Designing a helical minibinder against a bacterial MazZ domain

How can a small protein grip a helical surface where a few hydrocarbon side chains lie among many charged ones? Covering nonpolar groups is generally favorable, but stripping water from a charge is costly unless a partner replaces it. That was the problem posed by this site on a bacterial dATP/dGTP diphosphohydrolase MazZ domain-containing protein. All structures and binding outcomes here were computed, and none was measured.

The target sequence was: MIDAAHLAHQREFSLKTFGPGARTAGVIDHIEKELIEIADDPADITEWADLVILAFDGALRAGHEPQGIIDAIKAKQARNETRTWPDWRTQDPNKAIEHVRDADSVEGVAS

The starting binder, 79 residues long, was: SIRAIAAEVRFHRDSVKSFRRALRRYQARGGTSEAINLIRFLIEMHKVMLVNSKARLTRALRRAGASDSEILDALRALS

In silico complex, binder last:
Amino acid sequence: MIDAAHLAHQREFSLKTFGPGARTAGVIDHIEKELIEIADDPADITEWADLVILAFDGALRAGHEPQGIIDAIKAKQARNETRTWPDWRTQDPNKAIEHVRDADSVEGVAS
Amino acid sequence: SIRAIAAEVRFHRDSVKSFRRALRRYQARGGTSEAINLIRFLIEMHKVMLVNSKARLTRALRRAGASDSEILDALRALS
Repeated sequence: MIDAAHLAHQREFSLKTFGPGARTAGVIDHIEKELIEIADDPADITEWADLVILAFDGALRAGHEPQGIIDAIKAKQARNETRTWPDWRTQDPNKAIEHVRDADSVEGVAS
Repeated sequence: SIRAIAAEVRFHRDSVKSFRRALRRYQARGGTSEAINLIRFLIEMHKVMLVNSKARLTRALRRAGASDSEILDALRALS
């Protein structure tokens, strides 16, 4: 299970192996390289797994607690499920699909 | 700080170099067009960030009292 205990263990490993500090620029550098590997072989699950691990490392190093990271992911998913999305059949499949913005709404819910 | 901004300049300079090497490697081994296009995008993005961070360093050095020649020497050292 990928839970708070798993992330706490990952944090200990990362700090011991790669040193202390937020290292945000280094984590982003590694993420950029991983995106290239994914684009080159999207069928390789290990490339996707590396991206997930790097995202967790970046958040942990920024000072977010393991359970807080889990909760934030769940909350983000739940919020996305409540948004209005355009019909994907009308969208470019090679571009990110963005939710319908309600910035002009008088009673809009803050995102 | 001046030290932090200089580190940012070096980071983008080194990223451009690293991704140029990756571009040559992926082109030589027949990498996908998606991978090659992403590498090209990352090169251009880091080139823009390099220019922006050099401008920020220039402003910070001027606020600290550096002369124009001292600023040019600092930027050349980070080329």

The target offered nonpolar Ala25, Leu35, Ile36 and Ala39, acidic Asp29, Glu32, Glu37 and Asp40, and basic Lys33. The binder faced them with two helices and the connecting loop. Each variant was compared with the reference, the best design up to that point.

The first variant, F19A, trimmed a ring on the binder's first helix that lay against the target's Glu32, Lys33 and Ile36. Predicted binding was reduced, and the complex could not be modelled reliably. A methyl group probably left too much of that surface uncovered.

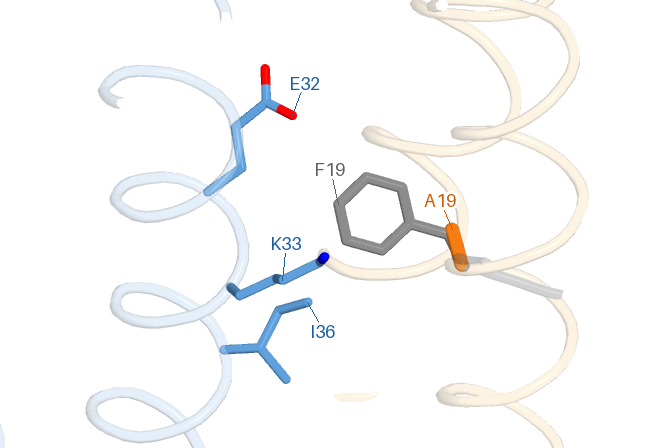
F19A laid onto the earlier pose beside target Glu32, Lys33 and Ile36, with the old side chain gray, the new one orange and target residues blue. Each close-up shows one of several predicted models, with close polar atoms joined by dashes; the text follows the consensus of the predictions, so the two can differ.

F19E+T32N changed the same ring along with the binder's loop threonine, which hydrogen bonded to the backbone of target Ala39 and, through its own backbone, to Asp40. The calculation disfavored the pair and left its placement uncertain. A carboxylate near target Glu32 and Ile36 may have been costly, though either substitution could have been responsible.

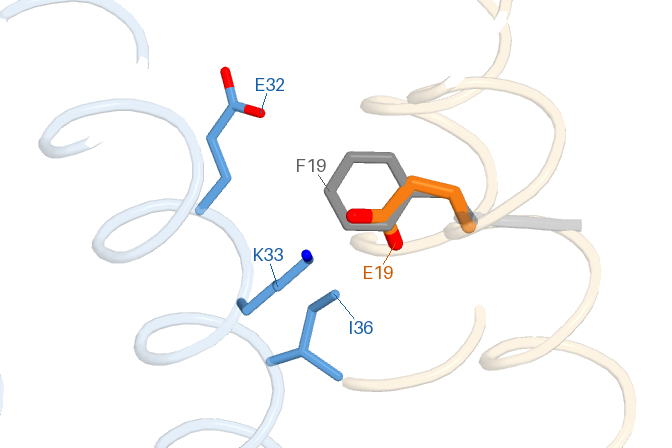
F19E laid onto the earlier pose, with target Glu32, Lys33 and Ile36.

F19L+I39Y altered two binder residues that touched target Ile36, one from each helix. This variant was expected to be a weaker binder, with no dependable arrangement on the target. Leucine may have covered too little, or tyrosine demanded too much room.

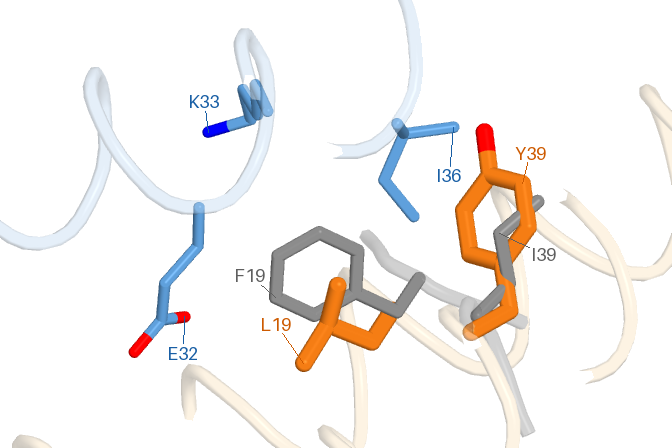
F19L and I39Y with target Glu32, Lys33 and Ile36.

A35M+M45R involved the binder's second helix, where Ala35 sat against target Ala39 and Asp40 and Met45 grazed Glu32. The pair was expected to hurt, and its docking was unresolved. Methionine may have overfilled the alanine's space, but the arginine's effect could not be separated.

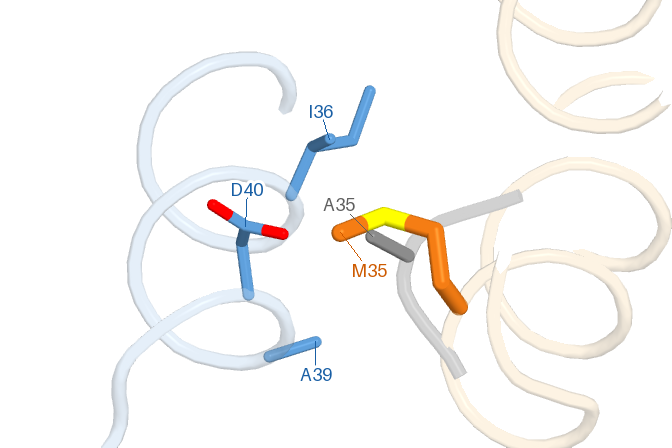
A35M with target Ile36, Ala39 and Asp40.

In E34L+K54R, the binder's Glu34 only brushed target Ala39, and Lys54 had no lasting contact. Predicted binding improved, and this became the reference. Leu34 now rested against Ala39, while Arg54 remained unengaged. Offering hydrocarbon in place of a carboxylate to a methyl group on an acidic surface was the likelier explanation, although neither substitution was tested alone.

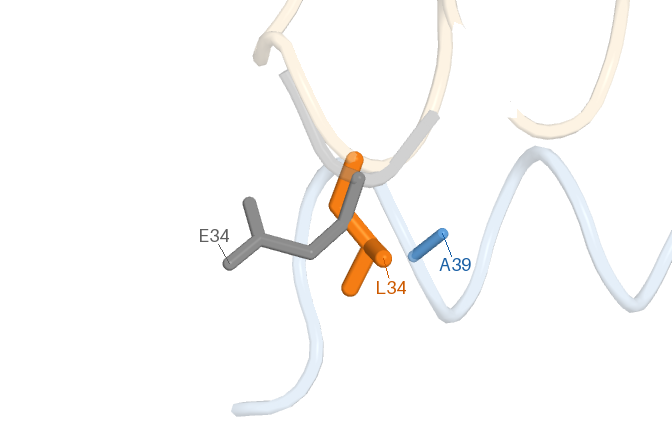
E34L with target Ala39.

L34F then put an aromatic ring in place of that leucine on target Ala39. It was expected to hurt greatly, and no trustworthy complex emerged. A rigid, flat ring perhaps fitted this spot less well than a branched aliphatic chain.

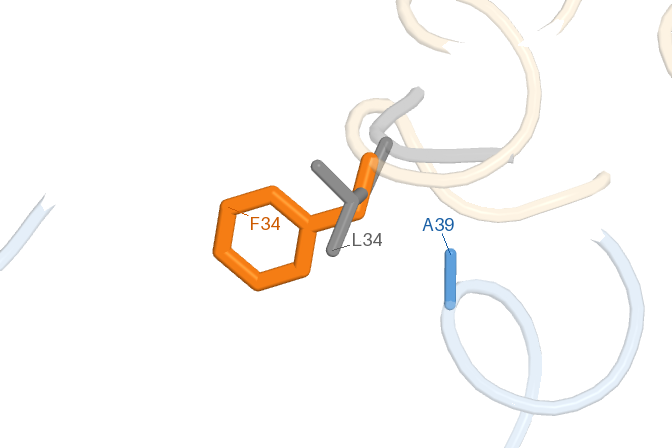
L34F with target Ala39.

T32N on its own replaced the loop threonine, which in this reference hydrogen bonded to the backbone of target Ala39 and both bonded to and lay against Asp40. The calculation strongly disfavored it and could not place the binder with confidence. Asparagine also forms hydrogen bonds, so threonine's particular reach and branched shape probably mattered.

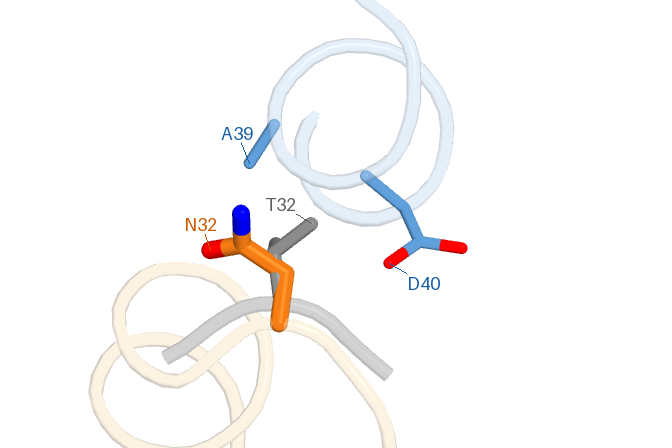
T32N laid onto the earlier pose, with target Ala39 and Asp40.

F19M+L38Y exchanged the binder's ring over target Glu32, Lys33 and Ile36, and its leucine against Leu35 and Ile36. Predicted binding fell, and the geometry was uncertain. Flexible methionine may have been a poor stand-in for the ring, or tyrosine too bulky for the leucine's place.

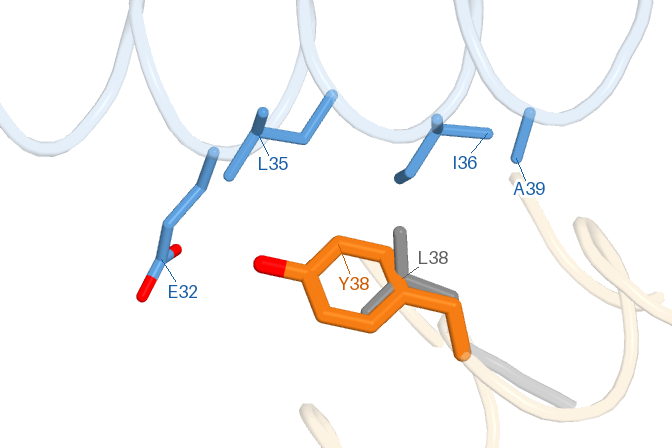
L38Y with target Glu32, Leu35, Ile36 and Ala39.

F41Y+V48T introduced hydroxyl groups at two second-helix positions that had no persistent contact with the target. The calculation favored this variant, and it was carried forward. Neither new residue engaged the target, so the contacts did not explain the gain.

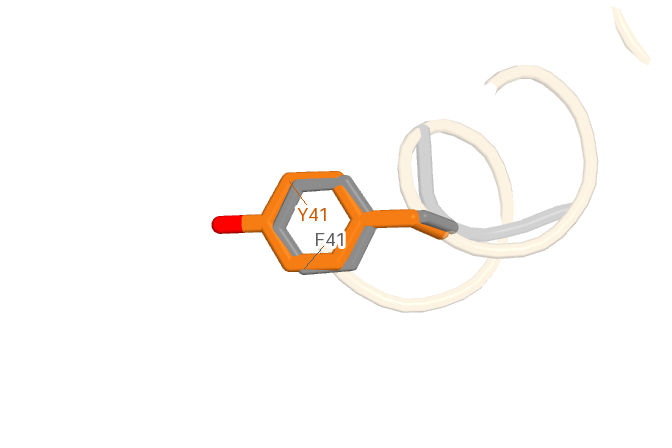
F41Y, with no target residue close enough to be drawn.

S15D+L34W changed a binder serine that skimmed target Asp29 and the leucine on Ala39. A weaker binder was expected. Asp15 sat near the like charges of target Asp29 and Glu32, while Trp34 lay against target Asn94 in place of Ala39. Repulsion, the lost Ala39 contact, or both could have been responsible.

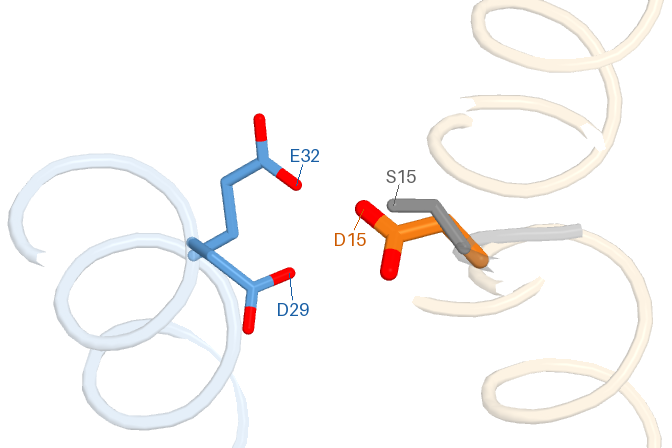
S15D with target Asp29 and Glu32.

R29P+L42F replaced the binder arginine that formed a salt bridge with target Asp40 and the leucine touching Glu32 and Ile36. Predicted binding was sharply reduced, without a reliable model of the complex. Proline cannot supply that charge and tends to disrupt helices, and the ring may also have crowded Ile36.

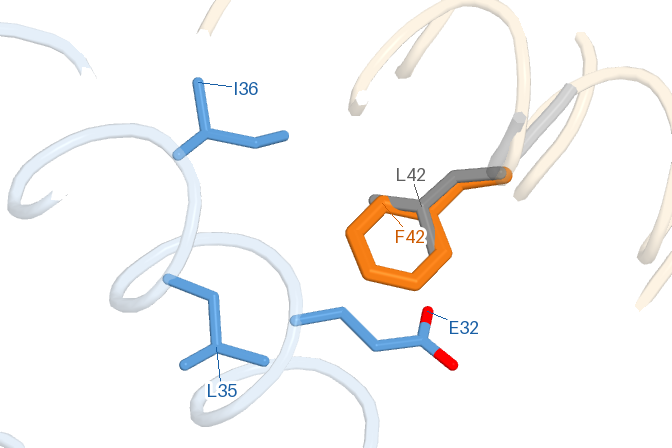
L42F with target Glu32, Leu35 and Ile36.

S15N+Y26L took the serine near target Asp29 together with the binder's Tyr26, which covered Ile36 and Asp40 and hydrogen bonded to Glu37. This variant was expected to be a much weaker binder, and its position was left in doubt. Leucine has neither the ring nor the hydroxyl, which plausibly accounted for the loss.

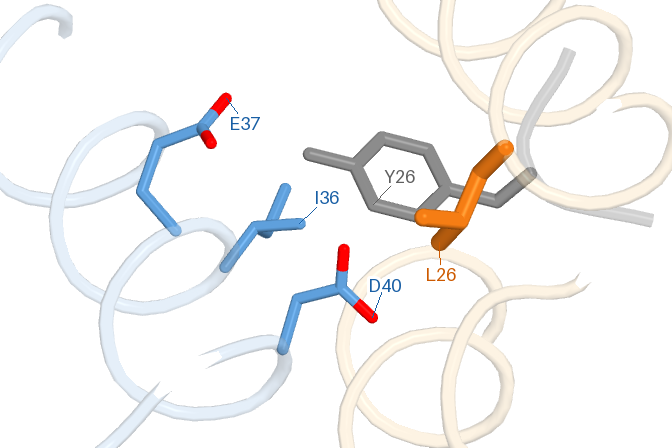
Y26L with target Ile36, Glu37 and Asp40.

F11R replaced a first-helix phenylalanine lying on target Ala25 and Asp29. The substitution was expected to help, and it joined the reference. Arg11 still touched Ala25 but made no salt bridge. Its positive charge may have suited the acidic surroundings, while its hydrocarbon stem preserved some packing.

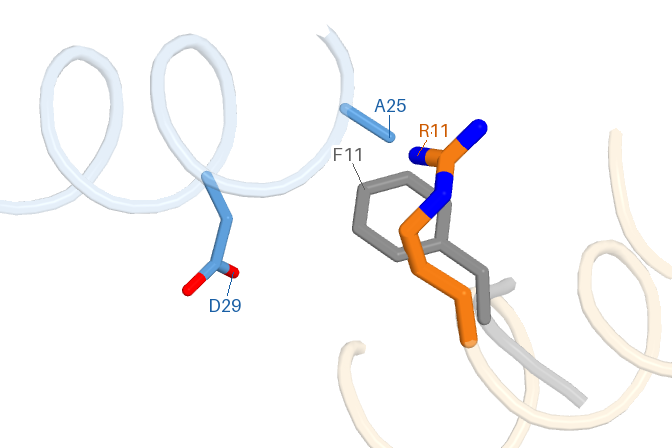
F11R with target Ala25 and Asp29.

S15N+Y26H returned to the serine beside target Asp29 and the tyrosine spanning Ile36, Glu37 and Asp40. The calculation heavily disfavored it. Asn15 hydrogen bonded to target Asp29 and His26 to Asp40, but the tyrosine's packing and its bond to Glu37 were gone. The new bonds apparently could not compensate, although Asn15 accompanied both tyrosine replacements and may have shared the blame.

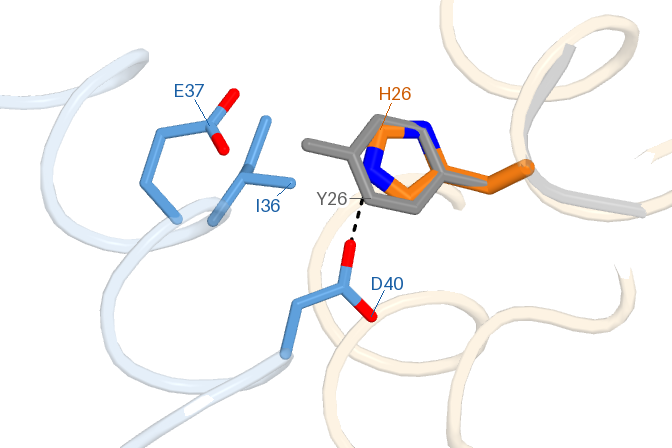
Y26H with target Ile36, Glu37 and Asp40.

S18E+A22I enlarged two first-helix residues, a serine that just reached target Lys33 and an alanine with no regular contact. This variant was expected to be a stronger binder and became the reference. Glu18 lay along Lys33 and formed a salt bridge with it, despite the nearby like charge of target Asp29, while Ile22 lightly touched Ile36. The salt bridge was a plausible source of the gain, but was not isolated.

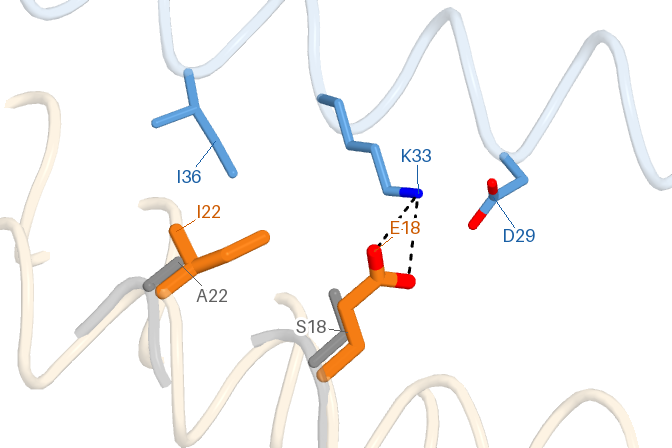
S18E and A22I with target Asp29, Lys33 and Ile36.

F19Y+A35Y placed tyrosines at the binder's Phe19, now against target Lys33 and Ile36, and its Ala35, against Ala39 and Asp40. Predicted binding dropped steeply, and no credible arrangement was found. Crowding at position 35 would fit the earlier methionine result, though the added hydroxyl at 19 could also have contributed.

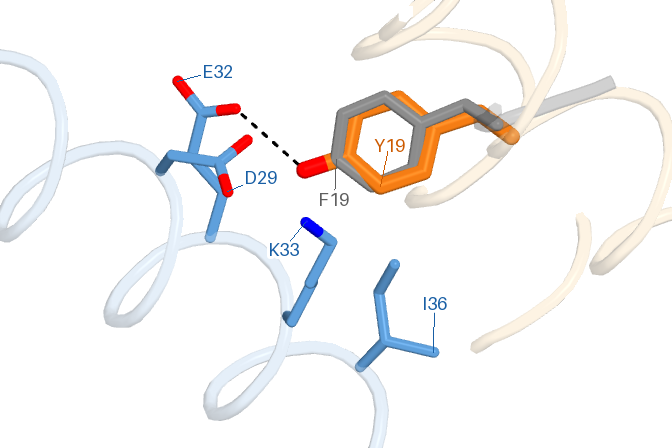
F19Y with target Asp29, Glu32, Lys33 and Ile36.

The best design overall therefore carried F11R+S18E+A22I+E34L+F41Y+V48T+K54R. Its predicted binding was greatly improved over the start, and its interface was modelled with confidence.

Its sequence was: SIRAIAAEVRRHRDSVKEFRRILRRYQARGGTSLAINLIRYLIEMHKTMLVNSRARLTRALRRAGASDSEILDALRALS

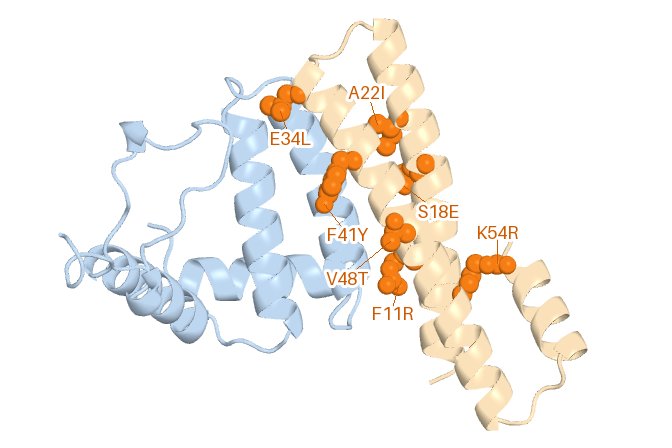
The final complex, with the target pale blue, the binder pale orange and the side chains that differ from the start as orange spheres.

What did this target want? The predictions favored a nonpolar core around its Ile36, made from the binder's Phe19, Leu38, Ile39 and Leu42, with a small Ala35 and an aliphatic Leu34 against target Ala39. Around that core they favored well-placed polar partners from the binder: Tyr26 for Glu37, Arg29 and Thr32 for Asp40, and Glu18 for Lys33, along with Arg11 over Ala25. The binder's His46 also hydrogen bonded to target Glu32, but was never varied.

The predictions disfavored shrinking Phe19, exchanging Thr32 for asparagine, and putting a ring at binder position 34. With less certainty, because the substitutions came in pairs, they argued against replacing Tyr26 or Arg29, adding bulk at binder positions 35, 38, 39 and 42, and placing an acid at 15, beside the target's Asp29 and Glu32.